The target is a PAC domain-containing protein from Hyphomicrobiales.

Target sequence: MPGDKADSDDALGYFMWSITDNRLIMDKITAECHGFAEPVASRGVTIEAILERIDIEMRDAVAKAIFDSITTGVFFDQRYKVNLPDGSKRWVVAKGRAIFDAENTPFLGIGSVRDISLRKDFHFEPRQ

Starting antibody Fv, with each chain numbered sequentially: VH: EVTLKESGPALVKPTQTLTLTCTFSGFSLKLGLMAIGWIRQPPGKALEWLANIKSNDEKFYNPSLKNRLTISKDTSKNQVVLTMTNMDPVDTATYYCARKLLYQYDVWGQGTMVTVSS VL: DIQMTQSPSSLSASVGDRVTITCLASEDAYVGPAWYQQKPGKAPKLLIYAASSLFSGVPSRFSGSGSGTDYTLTISSLQPEDFATYYCQQDNDGIITFGGGTKVEIK

Backbone model:
């Protein structure tokens, strides 16, 4: 696939999070953005496992956004740096929303992830 | 409204086993990010964490007290039970149960005072 | 052992004062600490989580800051209802540690 490594800053990944089970299932792009192998990503990881991959300087803000999303239903929209297991780093933007049942209990989170590491002006993405 | 309430004996003799029940309402312990914890506070002293139990039955104990503590849940009754063996007068404290969501306790019970005395 | 060293253990202040309380963790955690307020005879209440995030209904005069192992709770203009004991709390992979508390008293 021509240019997929060098020109993949537009690639959009998806995730589905069983909030009830605390099991976050990722597609290939989302898994690559967070450094999870395909069998692990398909089986699912905890939200804590995602947070552990986030750079410590941004982890508190992302944890706050997760808490707010699952308690109030506000839209999740965060930019953060991921520290991959091989020592490399990625910048991602993640967007999503929690889905609530009739008793106002969150049970599912759905959203998207985009790798923005190759953009020279990646703060530009959130304003669009 | 989310509430938690502690119940159990107010007086326990040294060497006896303490059993405390946390009854909660306004939520179900079904979120994987959620736990019920026990925290105690001796009169005039700091908070001390005892144990947490997660919705998936994963259990965490204060390492200093691990051999004396057992935490369990009965989801059909919305209850969490803490058992602490070999009670001593130094264990005299107010015992709280609290709901943990992610990394913090967002709702606390009123606490129950337990005195360990002959 | 994981420890949260909180200082000062007590302080006296007047209404309108700026109050600063520090919490030093012996180890890093996944996220920054929570802060709780406790009034005599009452259960603790959550004020701050993830180091700096205000819990719902908490007045904006409360703020948290810090990173790594060094954290601060600040009350920008102390009010009569703020005289209480304050605790920091960390979660290290499921092991919970509270600070020793800071009692804020009327001068």
């Amino acid at each position: 696939m021509p240019g997929d490594k060098a020109d993949s800053d537009d690639a959009l990944g998806y995730f589905m999070w069983s909030i009830t089970d605390n099991r976050l299932i990722m597609d290939k792009i989302t898994a690559e953005c967070h450094g999870f192998a395909e069998p692990v990503a398909s089986r699912g990881v905890t939200i804590e496992a995602i947070l552990e991959r986030i750079d410590i300087e941004m982890r508190d803000a992302v944890a706050k956004a997760i808490f707010d999303s699952i308690t109030t239903g506000v839209f999740f929209d965060q930019r953060y740096k991921v520290n991959l297991p091989d020592g490399s780093k990625r910048w991602v933007v993640a967007k999503g929303r929690a889905i609530f049942d009739a008793e106002n209990t969150p049970f599912l989170g759905i959203g998207s992830v985009r790798d923005i590491s190759l953009r020279k002006d990646f703060h530009f993405e959130p304003r669009q | 409204e989310v509430t938690l309430k502690e119940s159990g004996p107010a007086l326990v003799k040294p060497t006896q086993t303490l059993t405390l029940t946390c009854t909660f309402s306004g939520f179900s312990l079904k979120l994987g990010l959620m736990a019920i914890g026990w925290i105690r506070q001796p009169p005039g002293k700091a908070l001390e964490w005892l144990a947490n139990i997660k919705s998936n039955d994963e259990k965490f104990y204060n390492p200093s007290l691990k051999n004396r503590l057992t935490i369990s849940k009965d989801t059909s009754k919305n209850q969490v039970v803490l058992t602490m063996t070999n009670m001593d007068p130094v264990d005299t404290a107010t015992y709280y149960c609290a709901r943990k969501l992610l990394y913090q306790y967002d709702v606390w019970g009123q606490g129950t005072m337990v005195t360990v005395s002959s | 052992d994981i420890q949260m060293t909180q200082s000062p253990s007590s302080l006296s202040a007047s209404v309108g004062d700026r109050v600063t309380i520090t919490c030093l963790a012996s180890e890093d955690a996944y996220v920054g600490p929570a802060w709780y307020q406790q009034k005599p005879g009452k259960a603790p209440k959550l004020l701050i989580y993830a180091a700096s995030s205000l819990f719902s209904g908490v007045p904006s005069r409360f703020s948290g800051s810090g990173s790594g192992t060094d954290y601060t709770l600040t009350i920008s203009s102390l009010q009569p209802e703020d005289f209480a004991t304050y605790y920091c709390q960390q979660d290290n992979d499921g092991i919970i540690t509270f600070g020793g508390g800071t009692k804020v008293e009327i001068k």

The structures and binding effects described here may be plausible, but all are computed rather than measured.

## Mutant 1: VH position 30

The binder receives serine in place of VH Lys30, and the predicted outcome is a decline in binding. In CDR-H1, the lysine forms a salt bridge with target Asp101. Serine is short and uncharged, so losing that pairing is a likely cause, although the mutant complex cannot be modelled reliably. The starting design remains the running best.

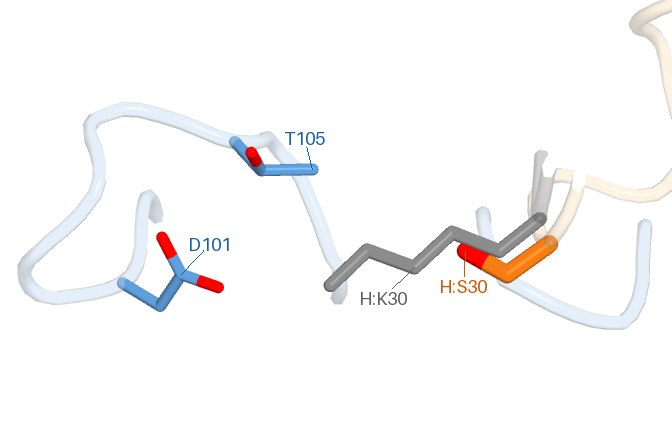
Serine (orange) in place of VH Lys30 (gray), with target Asp101 and Thr105 in blue. Throughout, dashed lines are the polar contacts of just the one model drawn; the text goes by what most predictions agree on, which may be fewer bonds.

## Mutant 2: VH position 103

With threonine in place of VH Tyr103, predicted binding goes down. This CDR-H3 tyrosine rests against target Glu48 and Leu51. Threonine probably cannot reach as far as the ring does, but there is no dependable structure of the mutant to confirm this. Tyrosine stays.

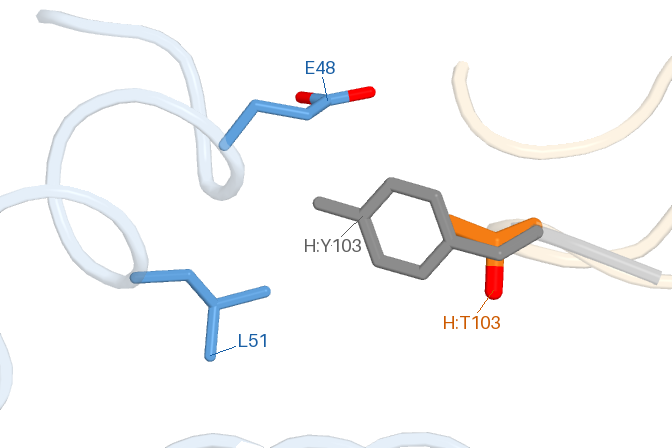
Threonine in place of VH Tyr103, with target Glu48 and Leu51.

## Mutant 3: VH position 101

Following a change to isoleucine in place of VH Leu101, the binder is expected to bind about as tightly as the running best. Both isomers bring CDR-H3 against the hydrophobic target residues Phe67 and Ile70. Isoleucine also touches target Thr71, while VL Tyr30 loses its hydrogen bond to target Glu52. Gain and loss may cancel, and leucine is kept.

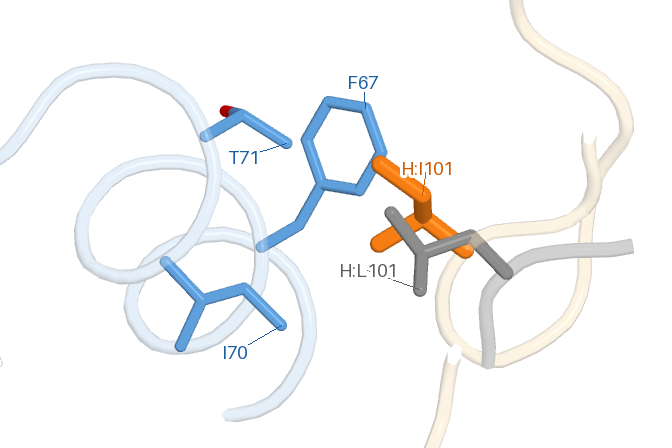
Isoleucine in place of VH Leu101, with target Phe67, Ile70 and Thr71.

## Mutant 4: VL position 53

The change is aspartate in place of VL Ser53, and the computed result is weaker binding. The CDR-L2 serine lies against target Lys64, so an acid might seem a good match. However, target Asp60 is also nearby, and a carboxylate is costly to strip of water. Either explanation is tentative, since the mutant's placement on the target is uncertain. Serine stays.

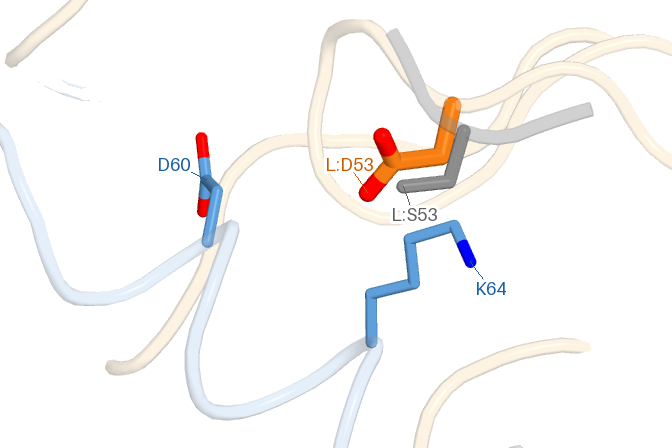
Aspartate in place of VL Ser53, with target Asp60 and Lys64.

## Mutant 5: VL position 30

With leucine in place of VL Tyr30, predicted binding goes up sharply. The CDR-L1 tyrosine touches target Glu52 and hydrogen-bonds to it. Leucine gives up that bond but nestles among target Glu48, Leu51, Glu52 and Arg59, preserving the backbone hydrogen bond to Arg59. VH Tyr103 also gains a hydrogen bond to target Glu48.

Long charged side chains have nonpolar stems, and these appear to join target Leu51 in a hollow that suits leucine. This mutant becomes the running best.

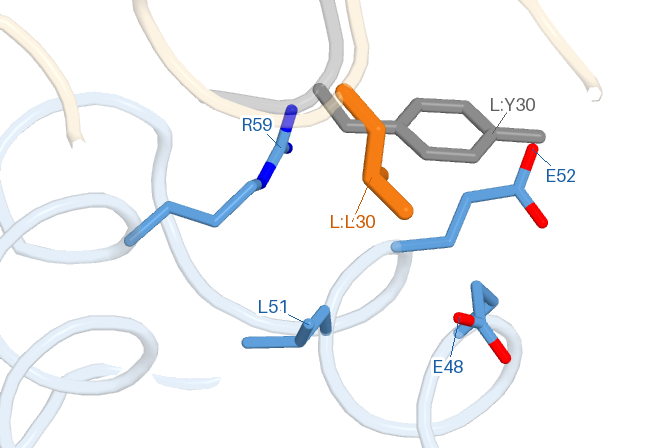
Leucine in place of VL Tyr30, with target Glu48, Leu51, Glu52 and Arg59.

## Mutant 6: VL position 30

Given valine in place of VL Leu30, the binder is expected to hold the target less tightly. Valine still meets target Leu51 and Glu52 but loses Glu48 and Arg59, including the backbone hydrogen bond. VH Leu102 parts from target Ile66 and Phe67, and VH Tyr103 loses its bond to target Glu48. Valine seems too short for the site, so leucine stays.

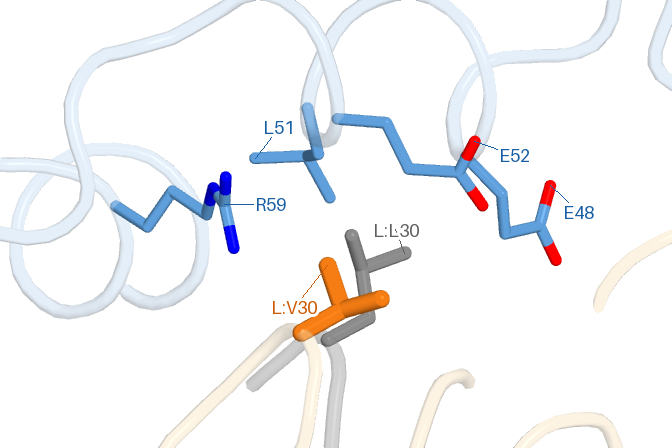
Valine in place of VL Leu30, with target Glu48, Leu51, Glu52 and Arg59.

## Mutant 7: VL position 52

The binder receives aspartate in place of VL Ser52, and the predicted outcome is a decline. Neither residue makes a lasting contact with the target from this CDR-L2 position. Elsewhere, VH Tyr103 loses both its packing and its hydrogen bond with target Glu48, though the local contacts do not show why. Serine is kept.

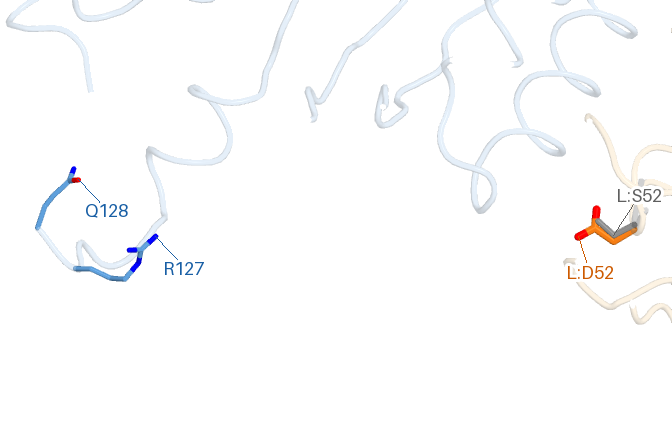
Aspartate in place of VL Ser52, with target Arg127 and Gln128.

## Mutant 8: VL position 52

With lysine in place of VL Ser52, computed binding stays about level. Like serine, lysine finds no consistent partner on the target, and its flexible, charged side chain presumably remains in water. The change is not carried forward.

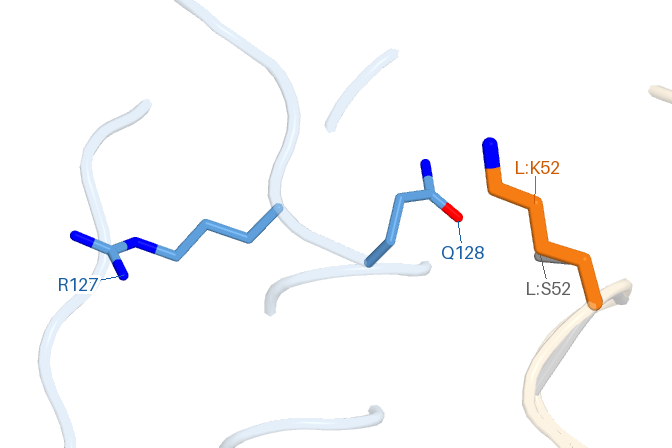
Lysine in place of VL Ser52, with target Arg127 and Gln128.

## Mutant 9: VL position 52

Following a change to valine in place of VL Ser52, the binder is predicted to bind less tightly. Valine touches Arg127 near the target's C-terminus, where serine has no stable contact. This does not explain the decline, but it shows that an added contact need not help. Serine stays.

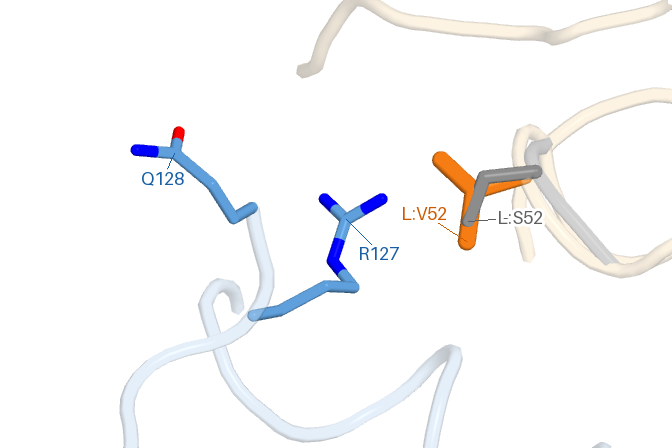
Valine in place of VL Ser52, with target Arg127 and Gln128.

## Mutant 10: VL position 50

The change is histidine in place of VL Ala50, and the modelled result is weaker binding. The CDR-L2 alanine sits against target Asp60. Histidine keeps that contact, adds target Ala63 and hydrogen-bonds to the backbone of target Lys64. Meanwhile, VH Leu101, VH Leu102 and VL Val31 lose touch with target Ile70, Ile66 and Ala63, respectively. The larger ring may prop the surfaces apart, and alanine is retained.

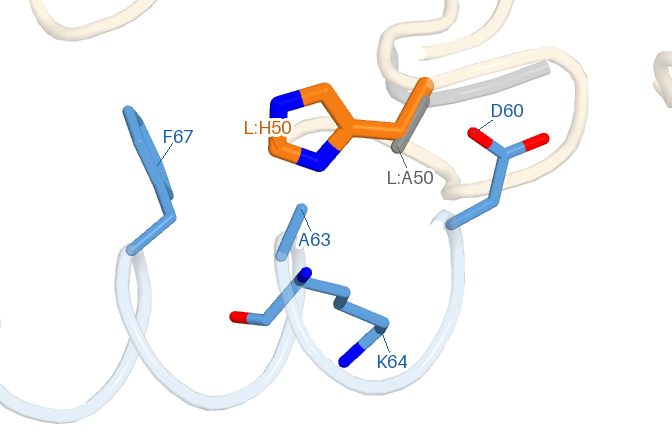
Histidine in place of VL Ala50, with target Asp60, Ala63, Lys64 and Phe67.

## Mutant 11: VH position 32

With leucine in place of VH Gly32, predicted binding goes up. The CDR-H1 glycine makes backbone-to-backbone hydrogen bonds with target Ile19 and Thr20. Leucine retains only the link to Thr20, but lays its side chain against target Asp21. The added packing, perhaps helped by a less flexible loop, seems to outweigh the lost bond. The change joins VL Leu30 in the running best.

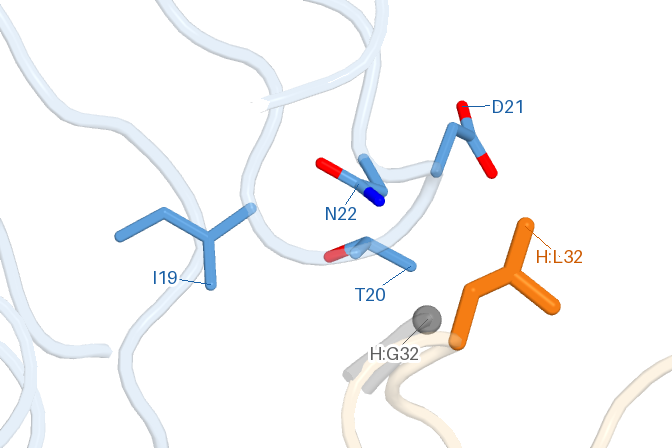
Leucine in place of VH Gly32, with target Ile19, Thr20, Asp21 and Asn22.

## Mutant 12: VL position 49

Given arginine in place of VL Tyr49, the binder is expected to bind far less tightly. This framework tyrosine lies against target Lys64 and Phe67 and hydrogen-bonds to target Asp68. Arginine keeps Phe67 and forms a salt bridge with Asp68, but loses Lys64. VH Leu102 also leaves target Ile66, and VH Tyr103 stops packing against target Glu48. A positive charge beside the target's lysine may cost more than the salt bridge repays. Tyrosine stays.

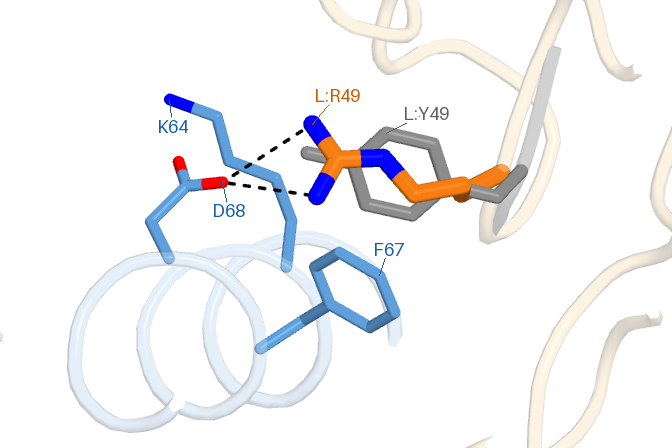
Arginine in place of VL Tyr49, with target Lys64, Phe67 and Asp68.

## Mutant 13: VH position 33

The binder receives valine in place of VH Leu33, and the predicted outcome is an improvement. In the running best, this CDR-H1 leucine touches target Trp17 and Asn22, whereas valine touches only Asn22. However, VH Leu32 now packs against target Thr20, and VL Ala50 against target Lys64. The smaller side chain may let other residues settle closer. Valine is carried into the new running best.

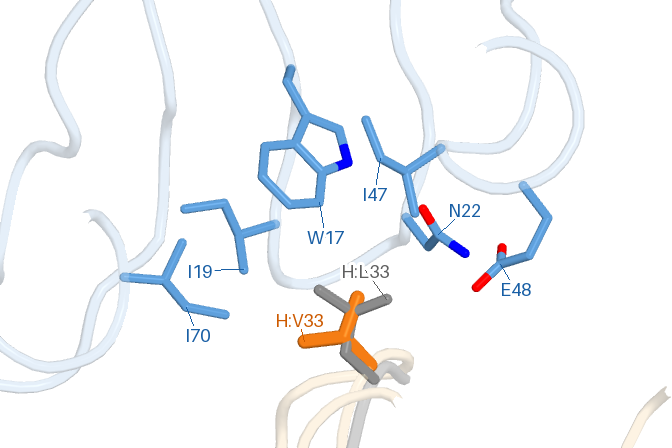
Valine in place of VH Leu33, with target residues including Trp17, Asn22 and Ile47.

## Mutant 14: VL position 49

With leucine in place of VL Tyr49, computed binding holds roughly steady. Leucine preserves the packing against target Lys64 and Phe67 but cannot hydrogen-bond to target Asp68, and VL Ala50 loses its contact with Lys64. Uncharged packing therefore appears to matter more here than a polar link to Asp68. The running best keeps tyrosine.

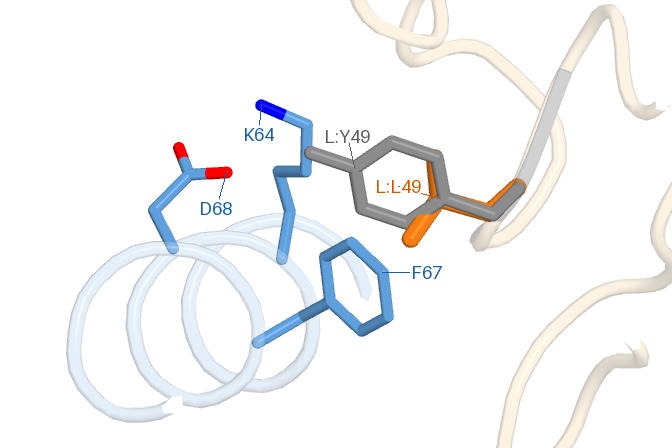
Leucine in place of VL Tyr49, with target Lys64, Phe67 and Asp68.

## Mutant 15: VL position 30

Following a change to aspartate in place of VL Leu30, the binder is predicted to bind much less tightly. Aspartate keeps the backbone hydrogen bond to target Arg59 and adds a salt bridge to it, but leucine's packing disappears. Both the new aspartate and VL Asp93 now lie near the like-charged target Glu52. VH Tyr103 loses its bond to target Glu48, and VL Ala50 its contact with target Lys64. Repulsion and lost packing probably overwhelm the salt bridge, and leucine stays.

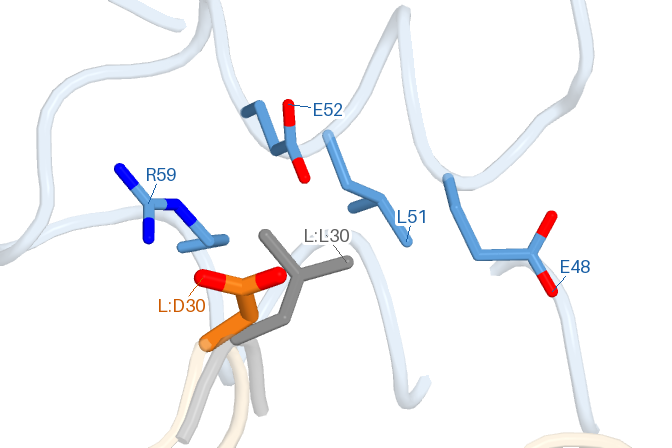
Aspartate in place of VL Leu30, with target Glu48, Leu51, Glu52 and Arg59.

## What the target wants

The best design overall is mutant 13, which carries VL Leu30, VH Leu32 and VH Val33. It is predicted, with a confidently modelled interface, to bind far better than the start.

Final sequences: VH: EVTLKESGPALVKPTQTLTLTCTFSGFSLKLLVMAIGWIRQPPGKALEWLANIKSNDEKFYNPSLKNRLTISKDTSKNQVVLTMTNMDPVDTATYYCARKLLYQYDVWGQGTMVTVSS VL: DIQMTQSPSSLSASVGDRVTITCLASEDALVGPAWYQQKPGKAPKLLIYAASSLFSGVPSRFSGSGSGTDYTLTISSLQPEDFATYYCQQDNDGIITFGGGTKVEIK

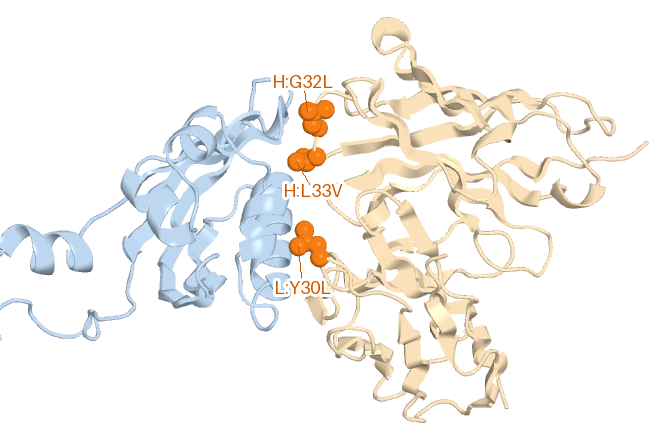
The final complex, with the target pale blue, the binder pale orange and side chains that differ from the start as orange spheres.

The predictions most strongly favor leucine at VL position 30, fitted among target Glu48, Leu51, Glu52 and Arg59. Beside it, they prefer tyrosine to threonine at VH position 103. Around target Phe67 they favor uncharged packing, with leucine or isoleucine at VH position 101 and tyrosine or leucine at VL position 49. VH Leu102, VH Gln104 and VL Phe55 also meet Phe67, though their contributions are untested.

In CDR-H1, the preferred residues are VH Lys30 for its charge pairing with target Asp101, VH Leu32 over target Thr20 and Asp21, and the compact VH Val33 against target Asn22. In CDR-L2, the small VL Ala50 and Ser53 suit the surface at target Asp60 and Lys64, while VL position 52 accepts serine or lysine.

The predictions argue against aspartate at VL positions 30, 52 and 53, valine at 30 and 52, histidine at 50 and arginine at 49. Above all, they disfavor trading close packing for a salt bridge, even where the target offers an opposite charge.